# Editing a nanobody against a bacterial glycosyltransferase 2-like protein

Our target is a bacterial protein with a glycosyltransferase 2-like domain, and our sequence may cover just one domain of it. The site combines a helix bearing acidic and nonpolar side chains with neighboring strands and loops. Every structure and outcome here is computed, and none has been checked by experiment.

The target sequence: METTLDLHPQPRIDVHLLTLDEPQHWREECLASLVGAPIRLHLLPGIPGRVGQARAAGFARGALPLVSFVDPDDRYEAAASAALADALDACPQAVLAYTDEALIDEHGDSLGVRRLAYSAFQHAHSASHVHGLIVMRRSAVDPVLTRIADLDAGAEWLLTRLVARQGSVLHLPLVGRHWRQHPNQHHRRARSMASGPLPNLATP

Our starting nanobody: QVQLQESGGGLVQAGGSLRLSCVASGRTPRSNISVWFRQAPGKERKFVAAIWRGVTNYAESVKGRFTISRDNAKNTVHLQMNSLKPEDTAVYYCHSINLELLEEYWGKGTQVTVSS

Predicted complex (target, then binder):
């Protein structure tokens, strides 16, 4: 079931959340953590094995000039959304802005922080280099959505690389995402697939 | 359908206090997120405070002065506003998000005016 929630009366970013089999209390933590962010939230069902198709559907929702996504097993910093939108507004050549992220366990306790200044080389070679909370221009995302629809592992990684070819990338040195570590998160369930061939990154 | 009604607004001198209430006209789950927004004349509506299952969050401009709380038995959310400043003058809106039904509701607002 698809649902749209306006978490702010003047939203600036269309954000999608793909629901799947996550515990209800984690989904509630995620939603509560977004309150105060200038977002319009689109909840869509996830598609097991078809992450790219589900992401493409999510990014197609709404008409605001900025787009993003959140995962229902994580928590976010609502102020980071506004900071990312402000950074993109201040830099017309930028197409993507992203934050640092904290790692948290199943109980929400801190396990550390990842802070990665942008490196095009690292982005080309690591699916987790541009991570955290990511906001992109809709105008840069829309033309490439069909390219990710057939992927499962690596869909977001291909997307952000195709977007990054269209302009500059901004890193904000603040934590915007609390990335929960647990055995059922997608990248752990797909680890055997992630060790296979990566998508071709040379084409737009 | 749930309807939200704010009360407790009014005129107060700078440095004074007010307590806003927001009453829901129906049963609301304890898991609801309750939020206060405010809108100064000619400005955008801005986040003030939120509460979810006892966890609170505040806009920086009100931290230490405002306290949000929820009385589940009375289906009521409160905003205790202390050390009021003229900059706090606004219409205050109650907002509720039902996480089970994925529905949101807004109140009609209550005016708070802080005179210098």
């Amino acid at each position: 079931m698809e649902t749209t929630l306006d978490l702010h009366p003047q939203p600036r970013i269309d954000v999608h959340l793909l629901t799947l089999d996550e515990p209800q209390h984690w989904r509630e933590e995620c939603l509560a953590s977004l309150v105060g962010a200038p977002i319009r939230l689109h909840l869509l069902p996830g598609i097991p094995g078809r992450v790219g198709q589900a992401r493409a559907a999510g990014f197609a929702r709404g008409a605001l000039p900025l787009v993003s996504f959140v995962d229902p097993d994580d928590r976010y910093e609502a102020a980071a959304s506004a900071a990312l939108a402000d950074a993109l507004d201040a830099c017309p050549q930028a197409v993507l802005a992203y934050t640092d992220e904290a790692l948290i366990d199943e109980h929400g306790d801190s396990l550390g922080v990842r802070r990665l200044a942008y490196s095009a080389f690292q982005h080309a070679h690591s699916a987790s280099h541009v991570h955290g909370l990511i906001v992109m221009r809709r105008s840069a995302v829309d033309p490439v959505l069909t390219r990710i629809a057939d992927l499962d592992a690596g869909a977001e990684w291909l997307l952000t690389r195709l977007v990054a070819r269209q302009g500059s990338v901004l890193h904000l040195p603040l934590v915007g995402r609390h990335w929960r570590q647990h055995p059922n998160q997608h990248h752990r369930r797909a680890r055997s697939m992630a060790s296979g061939p990566l998508p071709n990154l040379a084409t737009p | 359908q749930v309807q939200l009604q704010e009360s407790g607004g009014g005129l107060v001198q700078a440095g004074g206090s007010l307590r806003l209430s927001c009453v829901a006209s129906g049963r609301t789950p304890r898991s609801n997120i309750s939020v206060w927004f405010r809108q100064a004349p000619g400005k955008e509506r801005k986040f003030v405070a939120a509460i979810w299952r006892g966890v609170t969050n505040y806009a920086e401009s009100v931290k230490g002065r405002f306290t949000i709380s929820r009385d589940n038995a009375k289906n009521t959310v409160h905003l205790q506003m202390n050390s009021l400043k003229p900059e706090d003058t606004a219409v205050y809106y109650c907002h509720s998000i039902n996480l089970e039904l994925l529905e949101e509701y807004w109140g009609k607002g209550t005016q708070v005016t802080v005179s210098s």

We number each chain sequentially, without an antibody numbering scheme. At the outset, the binder's CDRs gather around the target's E28, A32 and V35, while its framework meets the loop from H8 to Q10. Each mutant is made from, and compared with, the best design so far, which we call the working design. Edits always refer to the binder.

## I to V at position 33

We begin in CDR1 with I to V at position 33, and the mutant outperforms the start in silico. Both side chains rest against the target's A32 and V35. Elsewhere, the binder's L99 now reaches target A32, and its E104 gives up its contacts with target D6, including a backbone hydrogen bond and an unfavorable pairing of negative charges. The smaller side chain may let the surfaces settle differently. We keep V33.

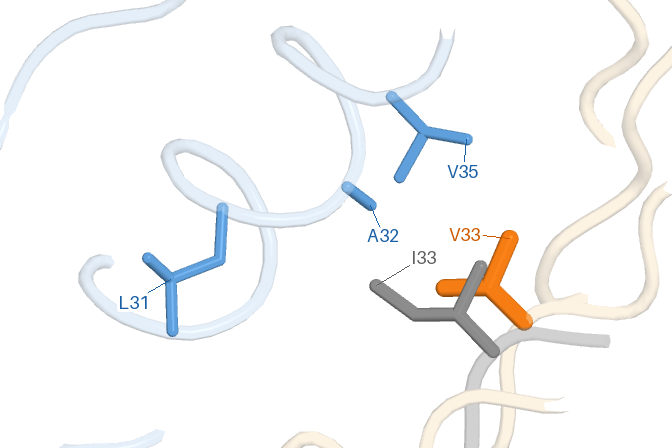
I to V at position 33 near target L31, A32 and V35, with the old side chain in gray, the new one in orange and target residues in blue. Only one of the repeated predictions is pictured each time, with dashes for its possible hydrogen bonds; the description keeps to bonds found in a majority of the models.

## E to R at position 100

With E to R at position 100, in CDR3, the mutant is predicted to bind better. The glutamate sits close to the target's E28, negative beside negative, whereas arginine forms a salt bridge with it. Relief of that repulsion is a likely contributor. R100 joins the working design.

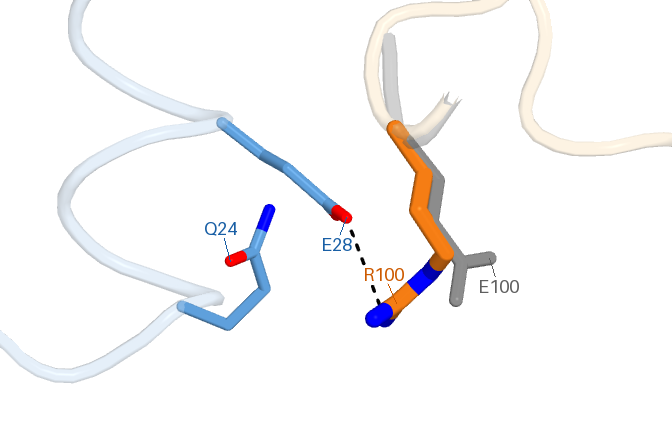
E to R at position 100, beside target Q24 and E28.

## W to Y at position 52

Next comes W to Y at position 52, in CDR2, which underperforms in silico. Tryptophan lies across E28, E29 and A32 of the target helix, and tyrosine no longer reaches E29. A single ring probably covers too little of this surface, so W52 stays.

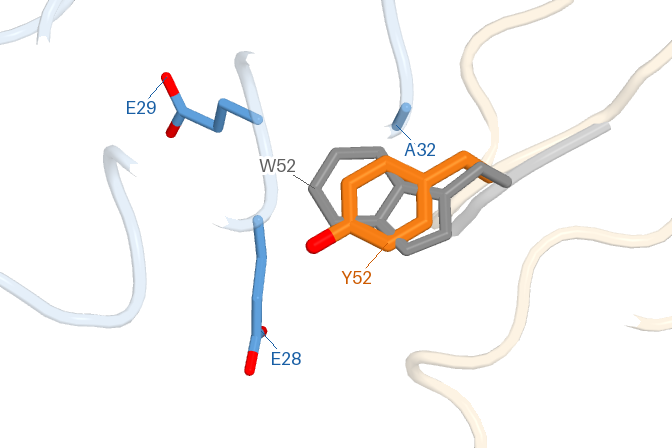
W to Y at position 52, with target E28, E29 and A32.

## N to R at position 57

Also in CDR2, N to R at position 57 is predicted to improve binding. Asparagine only grazes the target's V35 and A78. Arginine lies against target S33 and hydrogen bonds to the backbone of A32 and V35. Its length and hydrogen bond donors plausibly suit the carbonyls exposed where a helix ends. The binder's R45 also picks up a backbone hydrogen bond to target H8. We carry R57 forward.

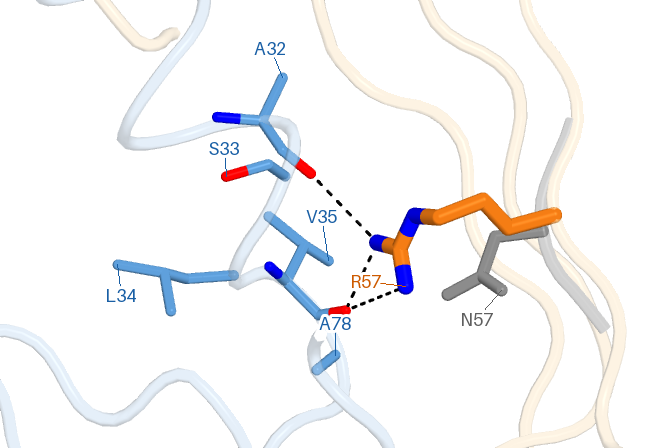
N to R at position 57, with target A32, S33, L34, V35 and A78.

## L to V at position 99

For L to V at position 99, in CDR3, predicted binding is about the same. Leucine touches the target's E28, L31 and A32, while valine falls short of A32. The binder's V35 also loses touch with the target's V35. These losses seem tolerable, but with nothing gained we keep L99.

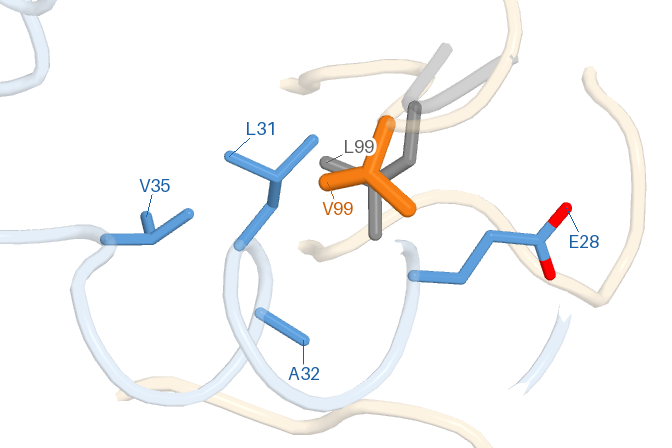
L to V at position 99, with target E28, L31, A32 and V35.

## W to N at position 52 and E to W at position 104

This mutant pairs W to N at position 52 with E to W at position 104, and it is predicted to bind far worse. Where tryptophan spans the target helix, N52 merely brushes A32, and the binder's V33 loses its contact with that alanine. In CDR3, W104 meets target L5, as E104 does in the working design. The uncovered helix is the natural suspect, although we cannot separate the edits. Neither is kept.

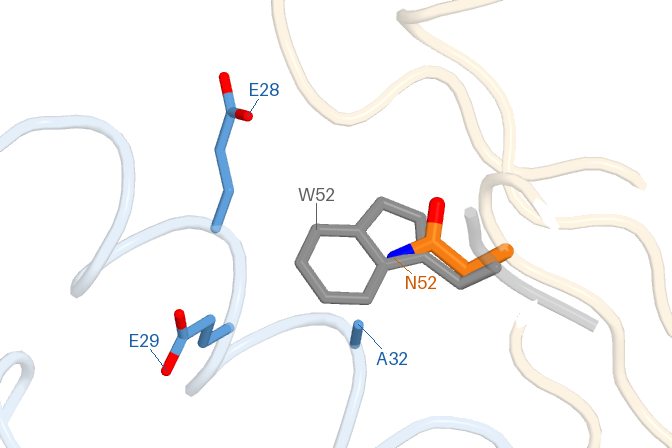
W to N at position 52, with target E28, E29 and A32.

## S to G at position 34

Back in CDR1, S to G at position 34 makes no real difference in silico. Neither residue has a lasting contact with the target, which fits that outcome. S34 remains.

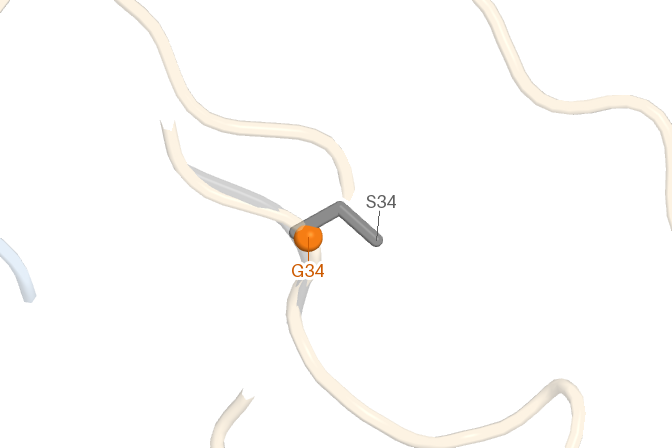
S to G at position 34, with no target residue near enough to be drawn.

## L to W at position 99

The mutant with L to W at position 99 underperforms by a wide margin in silico. Tryptophan retains the target's L31 and A32 and adds L5, L7 and V35, but it leaves E28, and the binder's I97 loses its contact with target V35. Since the smaller valine is tolerated here, we can infer that the bulky ring crowds its neighbors. Touching more of the target need not mean fitting it better. L99 stays.

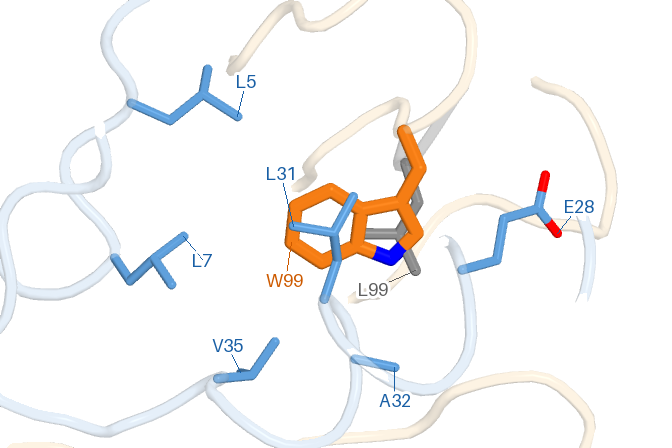
L to W at position 99, among target L5, L7, E28, L31, A32 and V35.

## L to M at position 102

Further along CDR3, L to M at position 102 leaves predicted binding essentially level. Leucine sits against T3 and L43 on the target's strands, and methionine extends to L5 as well. Either nonpolar side chain appears to suit this patch, and we retain L102.

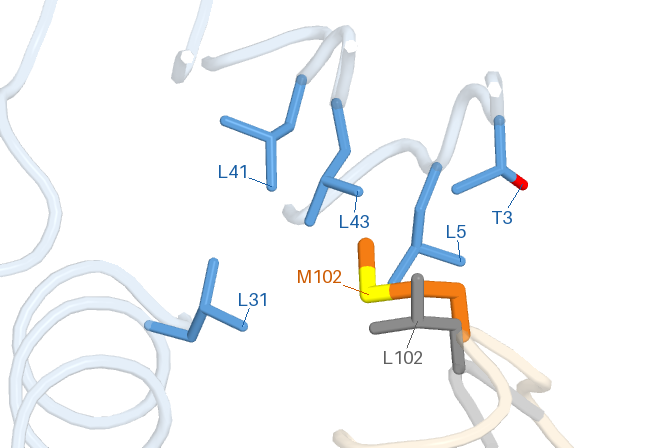
L to M at position 102, with target T3, L5, L31, L41 and L43.

## T to P at position 56 and E to A at position 104

Together, T to P at position 56 and E to A at position 104 outperform the working design in silico. Position 56, in CDR2, makes no sustained target contact with either residue. At 104, glutamate rests on target L5, which alanine only skims, so the contacts do not explain the gain. Proline might stiffen its loop, and alanine removes a negative charge near target D6, but we cannot credit either alone. Both go forward.

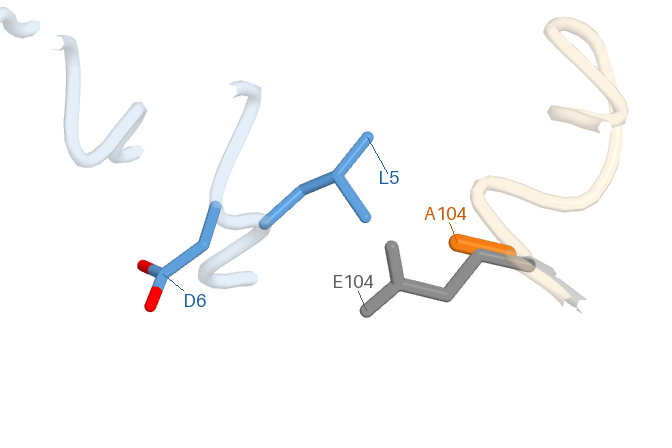
E to A at position 104, beside target L5 and D6.

## R to Y at position 57

With R to Y at position 57, the mutant is predicted to bind worse. Arginine's hydrogen bonds to the backbone of target A32 and V35 disappear, and tyrosine finds no stable contact in their place. Like the earlier asparagine, it seems unable to match arginine's mix of reach and donors. We keep R57.

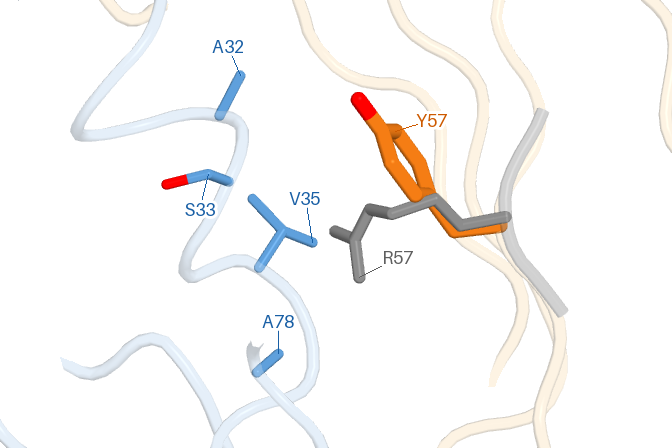
R to Y at position 57, with target A32, S33, V35 and A78.

## I to V at position 97

In CDR3, I to V at position 97 performs about as well as the working design in silico. Both side chains touch target V35, although the binder's own V35 loses that contact in the mutant. The extra carbon of isoleucine appears to matter little, and I97 stays in place.

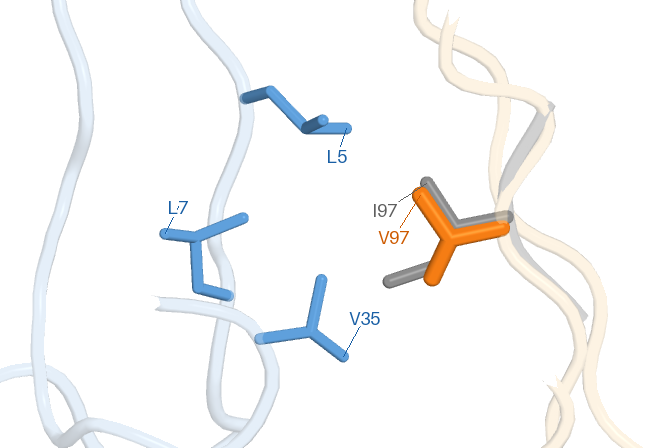
I to V at position 97, with target L5, L7 and V35.

## V to L at position 33 and R to K at position 100

Combining V to L at position 33 with R to K at position 100 gives a mutant that underperforms in silico. L33 holds on to target V35 but loses A32. K100 is still positive, yet it only grazes target Q24 and E28, and the salt bridge is gone. Meanwhile the binder's R57 gains a side contact with target V35, and I97 loses its own. Either edit could be responsible, and we adopt neither.

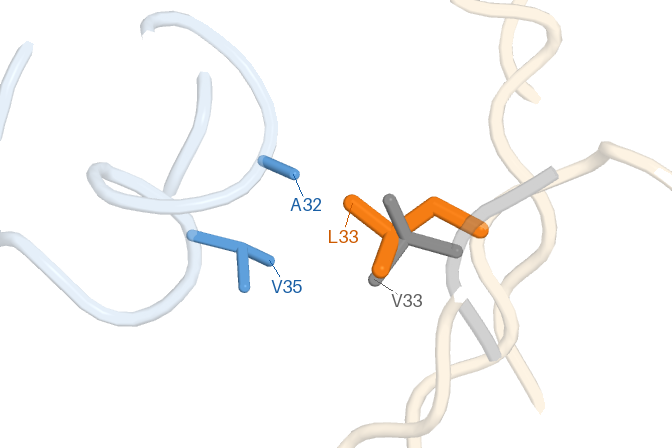
V to L at position 33, beside target A32 and V35.

## R to D at position 30

Reversing a charge in CDR1, with R to D at position 30, leaves the prediction much as it is. Neither side chain engages the target consistently, so charge probably counts for little here. The working design keeps R30.

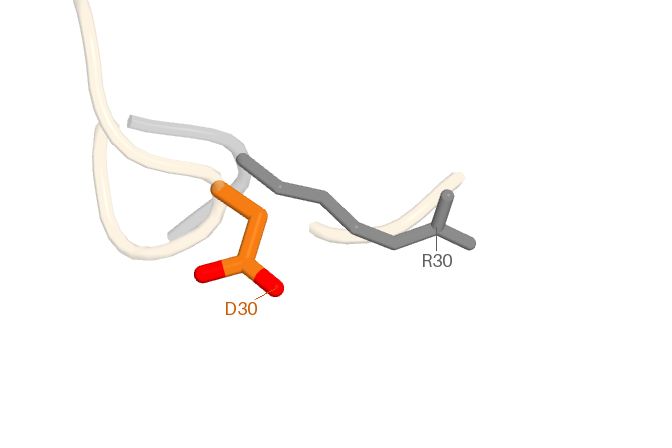
R to D at position 30, with no target residue within drawing range.

## R to T at position 100

After R to T at position 100, the mutant is predicted to bind about equally well. A threonine hydrogen bond to target E28 replaces the salt bridge. This refines our earlier reading: a positive charge seems optional, provided the residue avoids repelling E28 and makes a polar contact with it. R100 is retained.

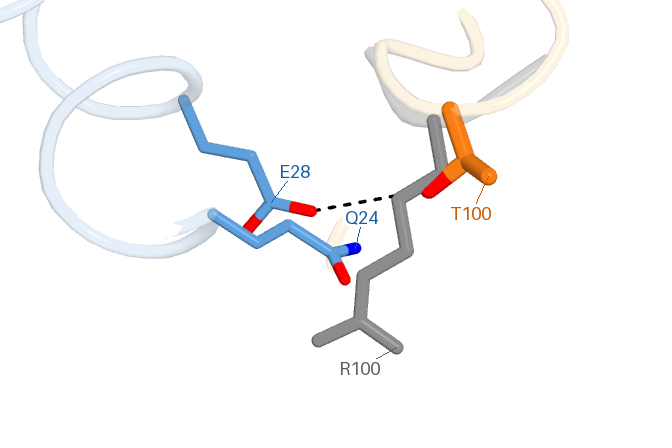
R to T at position 100, beside target Q24 and E28.

## S to Y at position 31 and W to I at position 52

The pair S to Y at position 31 and W to I at position 52 is predicted to bind far worse. In CDR1, serine's faint contact with target E28 vanishes with tyrosine. I52 abandons the target's E28, E29 and A32 for V35. The binder's V33 and R57 also lose their hold on target A32, and its V35 parts from target V35, while W106 newly touches target H8. The edits are not isolated, but the result fits the other replacements of W52. We discard both.

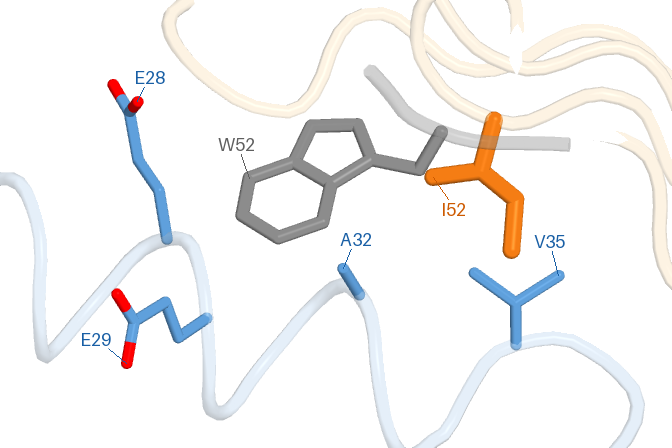
W to I at position 52, with target E28, E29, A32 and V35.

## The final design

Our best design carries I to V at position 33, T to P at 56, N to R at 57, E to R at 100 and E to A at 104. It far outperforms the start in silico, and its interface is predicted with confidence.

Its sequence: QVQLQESGGGLVQAGGSLRLSCVASGRTPRSNVSVWFRQAPGKERKFVAAIWRGVPRYAESVKGRFTISRDNAKNTVHLQMNSLKPEDTAVYYCHSINLRLLEAYWGKGTQVTVSS

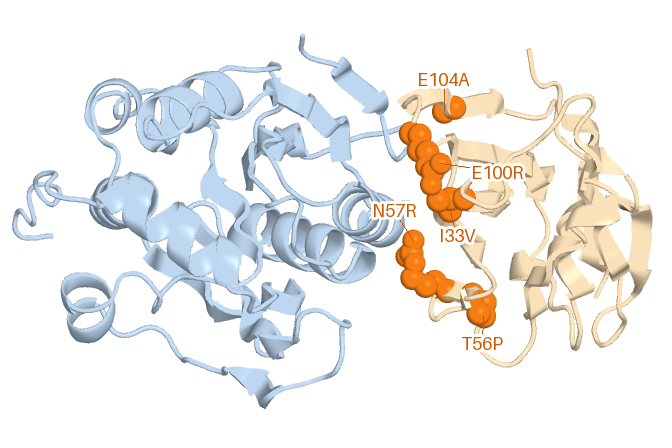
The final complex, with the target in pale blue, the binder in pale orange and side chains that differ from the start as orange spheres.

## What this target wants

The predictions favor a binder that covers the target helix and anchors its end. That means the broad ring of W52 across target E28, E29 and A32, and R57 hydrogen bonding to the backbone of A32 and V35. Target E28 wants polar partners: the binder's R53 forms a salt bridge with it, and either arginine or threonine serves at 100.

Around target L31, A32 and V35, the predictions favor modest nonpolar side chains: valine at 33, isoleucine or valine at 97, and leucine or valine at 99. Leucine or methionine at 102 suits the strands. P56 and A104 are favored as a pair. The binder's V35 touches target V35, its F37, E44, R45 and W106 meet the loop from H8 to Q10, and its F47 meets G36, though none of these is varied here.

What the predictions tell us to avoid is a negative charge at 100 facing target E28, a smaller side chain at 52, a bulky ring at 99, and any replacement at 57 that gives up the backbone hydrogen bonds.